Engineer: A lysine on one strand of the target faces a nanobody's aspartate, tyrosine and leucine at once. The target is a DUF6968 domain-containing protein from Alphaproteobacteria.

Its sequence is: MGTLCVERDIYCRRAGAWAKGNISVYQPFQDLKFDEKGDTWRCDISIEWQDFSCRKNHYGSNGYQALELALRLVPSLIAATDDFHKRNLALYSGDVILDSASLREFFHARLIGDV

The starting nanobody is: QVQLVESGGGLVQSGDSLRLSCTASGRIVRLDLMGWYRQAPGKRRELVADIFITGIPEYADSVKGRFTISRDNTKDTVYLQMNSLKPEDTAVYYCNAISVEEVRGYWGKGTQVTVSS

The two are predicted to dock like this:
Amino acid sequence: MGTLCVERDIYCRRAGAWAKGNISVYQPFQDLKFDEKGDTWRCDISIEWQDFSCRKNHYGSNGYQALELALRLVPSLIAATDDFHKRNLALYSGDVILDSASLREFFHARLIGDV
Amino acid sequence: QVQLVESGGGLVQSGDSLRLSCTASGRIVRLDLMGWYRQAPGKRRELVADIFITGIPEYADSVKGRFTISRDNTKDTVYLQMNSLKPEDTAVYYCNAISVEEVRGYWGKGTQVTVSS
Repeated sequence: MGTLCVERDIYCRRAGAWAKGNISVYQPFQDLKFDEKGDTWRCDISIEWQDFSCRKNHYGSNGYQALELALRLVPSLIAATDDFHKRNLALYSGDVILDSASLREFFHARLIGDV
Repeated sequence: QVQLVESGGGLVQSGDSLRLSCTASGRIVRLDLMGWYRQAPGKRRELVADIFITGIPEYADSVKGRFTISRDNTKDTVYLQMNSLKPEDTAVYYCNAISVEEVRGYWGKGTQVTVSS
């Protein structure tokens, strides 16, 4: 994990109680382990709440693209979790439960307006 | 709707190899990431390996050098070659796929891998 680029809260419910989790996206860097085909940029992601932890990355041809693709991967990673399917996730404590529609809406708005 | 079907699990001895496969079927969209998770009794499901549609793989530290992930994008199939198996690799192995466009993740029903000493 490199330098933090952006982060935000996400909340997970256990037995009726909400606890704060975190989504972190890190500053892109060149990862040359695939350098036989040219430079490869990498952007790391960390998603955590209570007893859940997911660490992923995305590659791109430059830092901008690696970051863009990593940000686009985040909501799909959330959608794959058991807690999402069990309706235990929200963007704010005690608020509207995330579902496929609200997940798309929120991350679409973040991608459009996050400069 | 996408369905993931795993195959290739079984009972083997320590030091043996197994090859798992997972094929996506149904209304197929672009599957940007395919991979394998495993869950032993009483433990959390953990990542084993995954691979991007571009062919770039990632591995858990515990399997690096022993396991190899690959995918055939023309068949929407991901493979896990598991060499030098240890009793600690005993688990149900689940296929996972992520579609960025659909903002959606898919899971298979799992296949049992048992490694006896």

Analyst: That is target Lys56, numbering sequentially along each chain rather than by an antibody scheme. It forms a salt bridge with binder Asp50, hydrogen-bonds to Tyr37 and rests against Leu33. CDR2 covers the neighboring strand residues, while CDR3 lies against helices. All structures and binding effects here are computed estimates, untested by experiment.

Engineer: What does Gly105Leu do in the binder's CDR3?

Analyst: The glycine grazes target Ser76, Ala79 and Ala80. The substitution is predicted to be deleterious, with no reliable binding pose. Leucine may be too bulky so close to the helix.

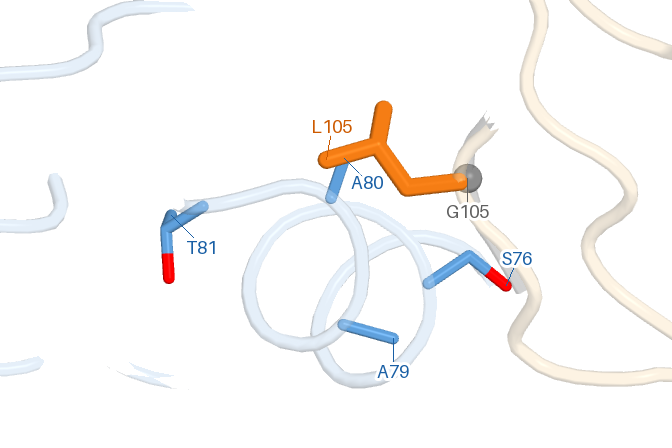
Gly105Leu overlaid on the earlier pose near target Ser76, Ala79 and Ala80, with the old side chain gray, the new one orange and target residues blue. These views use one predicted model apiece and draw its polar contacts as dashes; only those that persist from model to model count as bonds in the text.

Engineer: And Val103Phe in the same loop?

Analyst: The valine nestles against target Pro75, Leu103 and Arg104. The prediction is deleterious, and the binder's placement becomes uncertain. An aromatic ring probably overfills this niche.

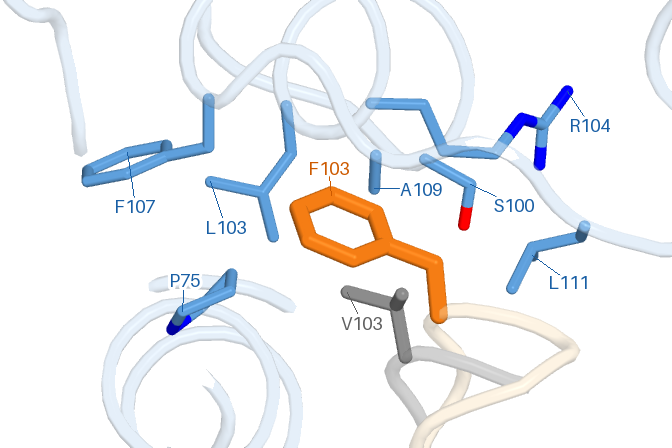
Val103Phe with target Pro75, Leu103 and Arg104.

Engineer: How about Phe52Trp in CDR2?

Analyst: The phenylalanine lies against target Asn57 and His58. Tryptophan is predicted to be deleterious and yields no dependable complex. Its larger ring system may not fit against the strand.

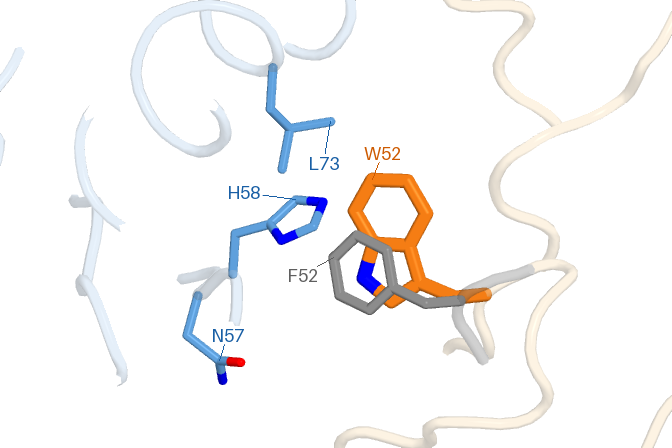
Phe52Trp with target Asn57, His58 and Leu73.

Engineer: What about Val100Ile in CDR3?

Analyst: The valine contacts target Arg72 and Leu73 on the helix. This step is predicted to be strongly beneficial and becomes the best design so far. Isoleucine keeps the same partners, so its extra carbon probably fills the space against the leucine and the arginine's aliphatic stem more completely.

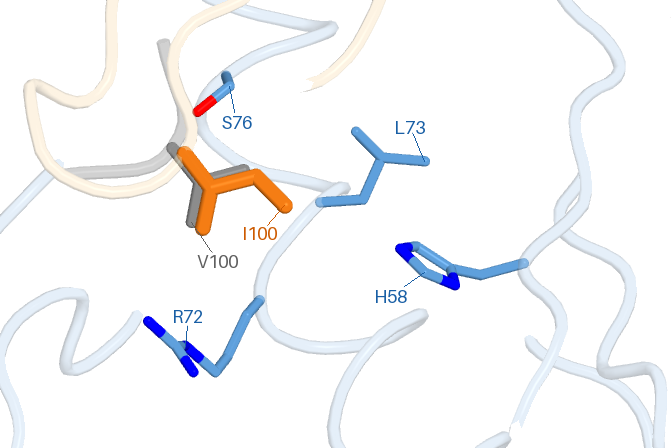
Val100Ile with target His58, Arg72, Leu73 and Ser76.

Engineer: From there, what does Ile100Val+Arg104Lys give?

Analyst: Ile100 has those helix contacts, and binder Arg104 skims target Ser76, Ala79 and the target's own Arg104. The pair is predicted to be strongly deleterious, without a trustworthy pose. Undoing the isoleucine likely contributes, but the lysine's share cannot be separated.

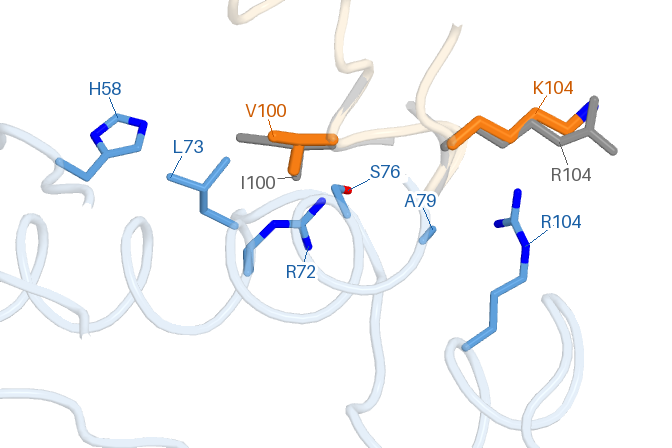
Ile100Val+Arg104Lys with target Arg72, Leu73, Ala79 and Arg104.

Engineer: What happens with Ile56Tyr in CDR2?

Analyst: In the best design so far, the isoleucine touches target Glu36 and Tyr59. Tyrosine is predicted to be deleterious. It meets target Phe34 and Tyr59, and binder Phe52 gains contact with target Leu73. These plausible contacts do not explain the decline.

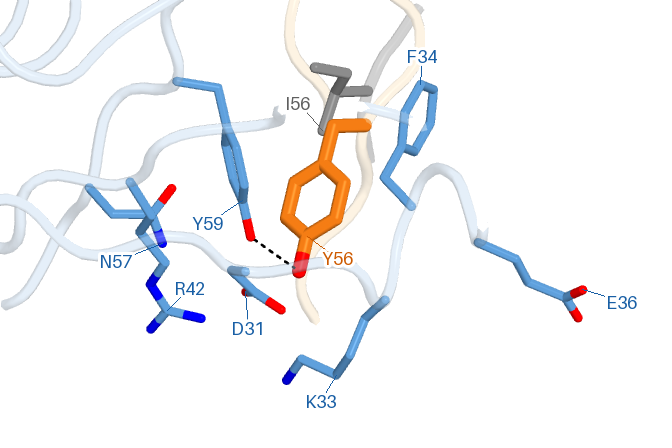
Ile56Tyr with target Phe34, Glu36 and Tyr59.

Engineer: And Ile98Val+Ser99Tyr in CDR3?

Analyst: Ile98 leans on target Ser76, and the backbone of Ser99 hydrogen-bonds to that same serine. Together they are predicted to be strongly deleterious, leaving the pose unresolved. Either could disturb the loop's seating on the helix.

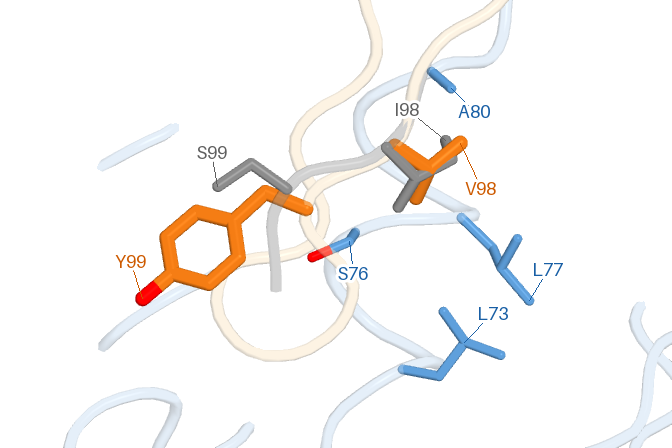
Ile98Val+Ser99Tyr overlaid on the earlier pose near target Ser76, Leu77 and Ala80.

Engineer: What does Ile98Val do alone?

Analyst: It shortens the side chain resting on target Ser76. The prediction is strongly deleterious here too, with no reliable pose. Losing one carbon is enough, which suggests the loop needs isoleucine's reach.

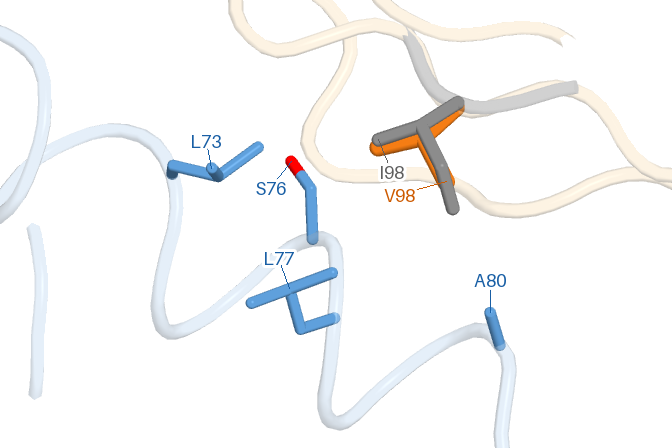
Ile98Val with target Leu73, Ser76, Leu77 and Ala80.

Engineer: How does Val103Ile fare?

Analyst: The valine still sits among target Pro75, Leu103 and Arg104. This is predicted to be neutral, so valine stays. Isoleucine keeps those partners and also reaches target His108. The niche seems to tolerate a slightly larger branched side chain without rewarding it.

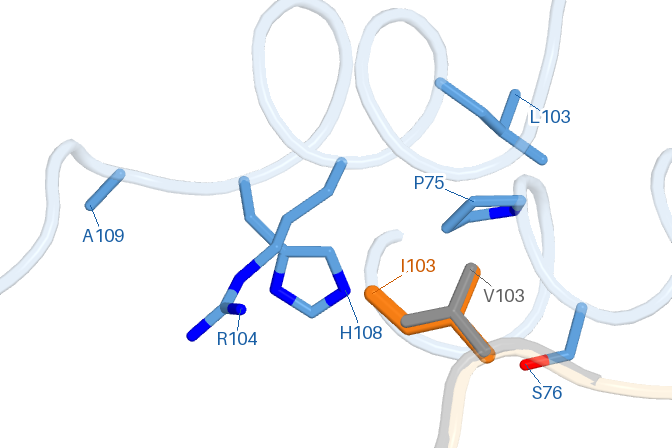
Val103Ile with target Pro75, Leu103, Arg104 and His108.

Engineer: What about Asp50Ala+Ile98Met?

Analyst: Asp50 in CDR2 makes the salt bridge to target Lys56, and Ile98 touches target Ser76. The combination is predicted to be strongly deleterious, and no convincing complex emerges. Alanine cannot balance the lysine's charge, and methionine lacks isoleucine's branched shape. Either or both could be responsible.

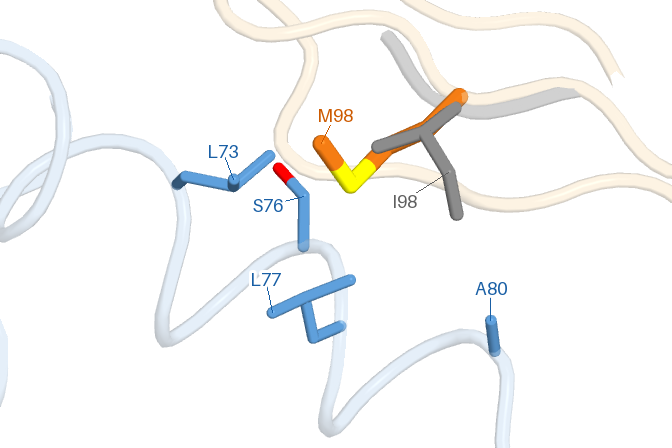
Ile98Met overlaid on the earlier pose near target Ser76, Leu77 and Ala80.

Engineer: And Thr54Ser+Ile100Val?

Analyst: Thr54 in CDR2 has no consistent target partner, while Ile100 meets target Arg72 and Leu73. This step is predicted to be deleterious. Serine also makes no lasting contact, and valine keeps both helix partners. Given the earlier comparison at position 100, looser packing by valine is the likelier cause.

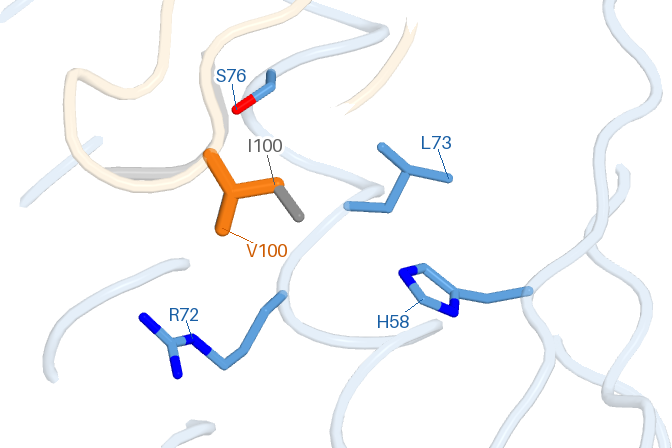
Ile100Val with target His58, Arg72, Leu73 and Ser76.

Engineer: What does the binder's Arg104Ala do?

Analyst: The arginine only brushes target Ser76, Ala79 and Arg104. Alanine is predicted to be beneficial and joins Ile100 in the best design so far. It stays lightly in touch with Ser76 and Ala79 but no longer reaches the target's arginine. Removing a positive charge near another may relieve repulsion, which the earlier lysine would have preserved.

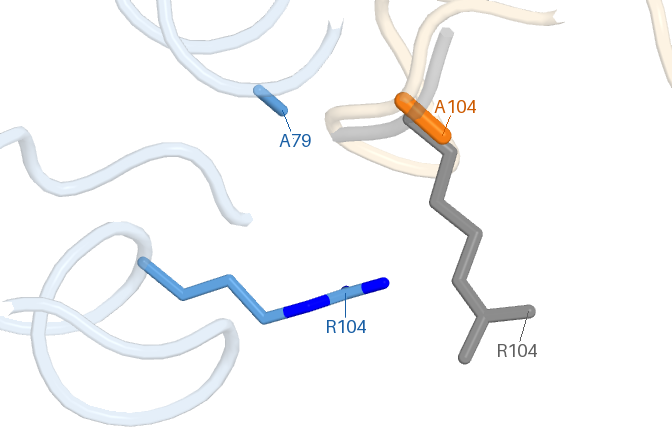
Arg104Ala with target Ala79 and Arg104.

Engineer: On that background, what about Glu101Tyr+Gly105Ile in CDR3?

Analyst: Glu101 lies against target Leu111, and Gly105 skims target Ser76, Ala79 and Ala80. The prediction is strongly deleterious. The pose shifts, with Tyr101 just grazing target Arg72. Ile105 contacts target Pro75, Ser76, Ala109 and Leu111, and its backbone hydrogen-bonds to those of target Arg110 and Ile112.

Elsewhere, binder Leu33 and Tyr37 lose target Lys56, binder Ile98 loses target Leu77, and binder Arg44 approaches the like-charged target Arg14. The new contacts apparently cannot compensate. Crowding at 105 would fit the leucine result, though the tyrosine may contribute.

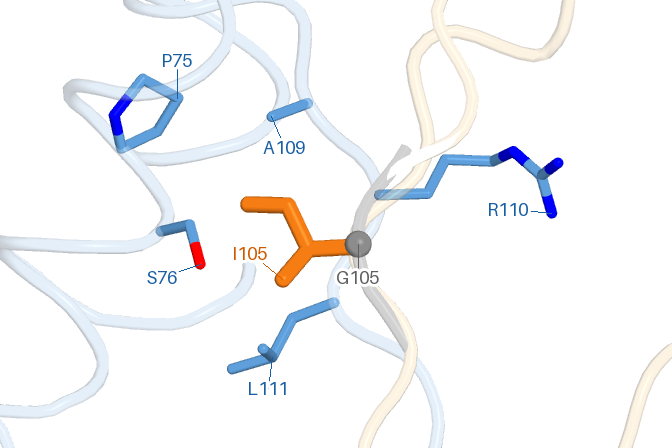
Gly105Ile, with the old binder overlaid on the new pose, near target Pro75, Ser76, Ala109 and Leu111.

Engineer: How about Leu33Arg+Phe52Tyr?

Analyst: Leu33 in CDR1 rests on target Lys56, and Phe52 on target His58. These substitutions are predicted to be strongly deleterious. Arg33 hydrogen-bonds to the backbone of target Asn57 and touches Leu73, but brings positive charge close to Lys56. Tyr52 hydrogen-bonds to target Asn57 and the His58 backbone, and lies against His58 and Tyr59. Repulsion and the cost of burying polar groups may outweigh those bonds, although neither substitution is isolated.

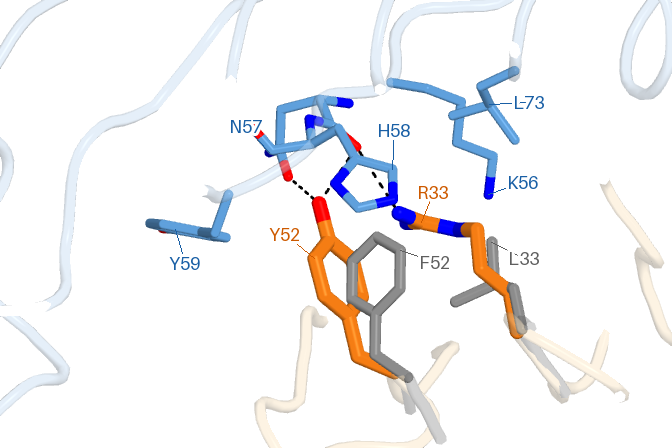
Leu33Arg+Phe52Tyr with target Lys56, Asn57, His58, Tyr59 and Leu73.

Engineer: What does Ser99Tyr do by itself?

Analyst: The serine's backbone hydrogen-bonds to target Ser76. Tyrosine is predicted to be strongly deleterious, with the binder's position uncertain. It could in principle make the same backbone bond, so its bulk may instead disturb the loop's shape.

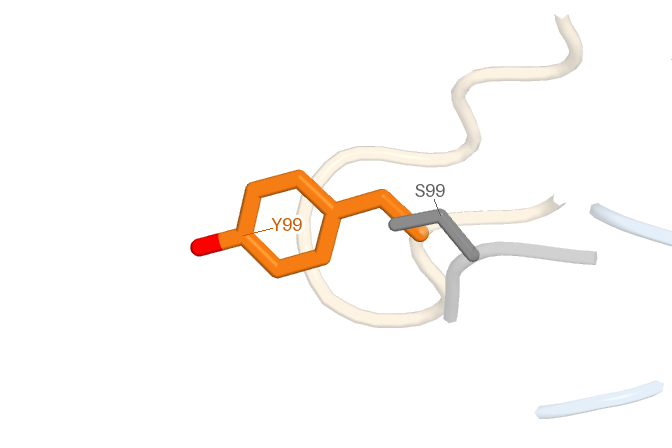
Ser99Tyr, with no target residue close enough to be drawn.

Engineer: And Glu58Pro+Glu101Leu?

Analyst: Glu58 in CDR2 hydrogen-bonds to target Asn57, and Glu101 touches target Leu111. The pair is predicted to be strongly deleterious and gives no dependable pose. Proline removes the hydrogen-bonding side chain and constrains the backbone, while leucine removes a charge from CDR3. Their effects cannot be told apart.

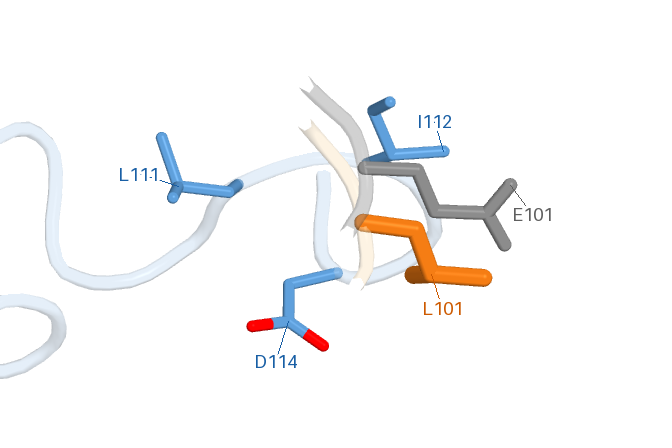
Glu101Leu with target Leu111, Ile112 and Asp114.

Engineer: What about Pro57Ala+Glu58Gln in CDR2?

Analyst: Pro57 has no persistent target contact at this stage, and Glu58 bonds to target Asn57. This step is predicted to be beneficial and is carried into the best design so far. Ala57 brushes target Phe34, Gln58 keeps the Asn57 hydrogen bond, and binder Phe52 gains contact with target Tyr59. A freer backbone or a neutral amide might let CDR2 settle better, but neither substitution can take the credit alone.

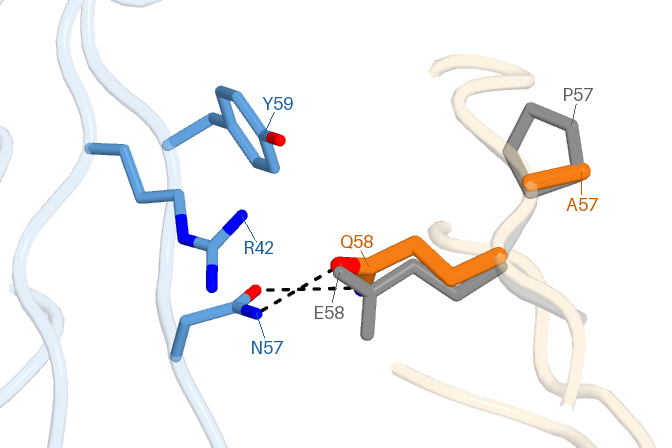
Pro57Ala+Glu58Gln with target Arg42, Asn57 and Tyr59.

Engineer: How does Val103Gln fare on that design?

Analyst: The valine now contacts target Pro75, Leu103, Arg104 and Ala109. Glutamine is predicted to be strongly deleterious. It keeps only Pro75 and Ala109. Binder Glu102 also loses its backbone hydrogen bond to target Arg104, and binder Leu33 loses target Lys56. A polar amide probably suits this largely nonpolar niche poorly, unsettling the wider interface.

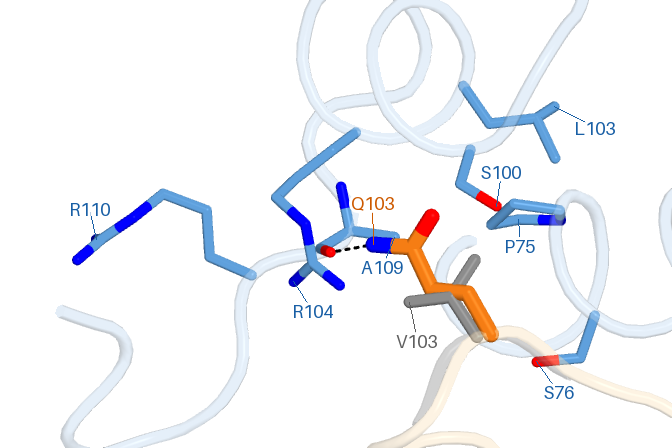
Val103Gln with target Pro75, Leu103, Arg104 and Ala109.

Engineer: Which design comes out best overall?

Analyst: The one with Pro57Ala+Glu58Gln+Val100Ile+Arg104Ala. It is predicted to bind far better than the start, with a confidently modelled interface.

Its sequence is: QVQLVESGGGLVQSGDSLRLSCTASGRIVRLDLMGWYRQAPGKRRELVADIFITGIAQYADSVKGRFTISRDNTKDTVYLQMNSLKPEDTAVYYCNAISIEEVAGYWGKGTQVTVSS

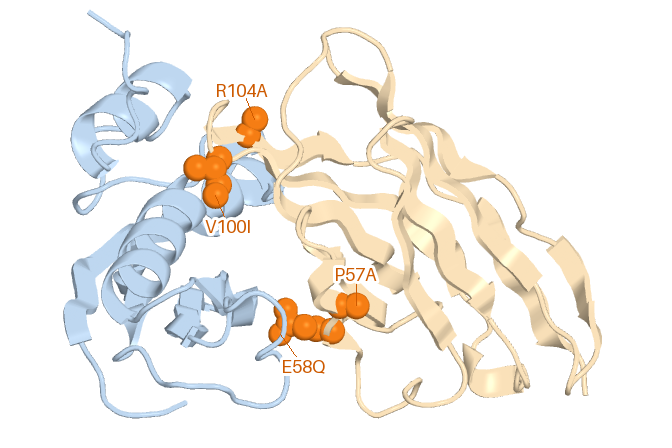
The final complex, with the target pale blue, the binder pale orange and side chains that differ from the start as orange spheres.

Engineer: What does this target want from a binder?

Analyst: Along the helices, the predictions favor closely fitted, branched nonpolar side chains in CDR3. That means Ile98 against target Ser76 and Leu77, Ile100 against Arg72 and Leu73, and valine or isoleucine at 103 in the niche around target Pro75 and Leu103. Binder Ser99, Ala104 and Gly105 are best kept small, and the backbones of Ser99 and Glu102 supply hydrogen bonds.

On the strand, the favored design surrounds target Lys56 with acidic Asp50, hydrogen-bonding Tyr37 and nonpolar Leu33. Binder Phe52 covers target His58 and Tyr59, Ile56 meets Phe34 and Tyr59, and Gln58, alongside Ala57, bonds to target Asn57.

The predictions argue against shortening binder positions 98 or 100, larger rings at 52, bulk at 56, 99 or 105, and phenylalanine or glutamine at 103. Positive charge near target Arg104 looks unfavorable, as it may be near Lys56. Close fit appears to matter more than added contacts.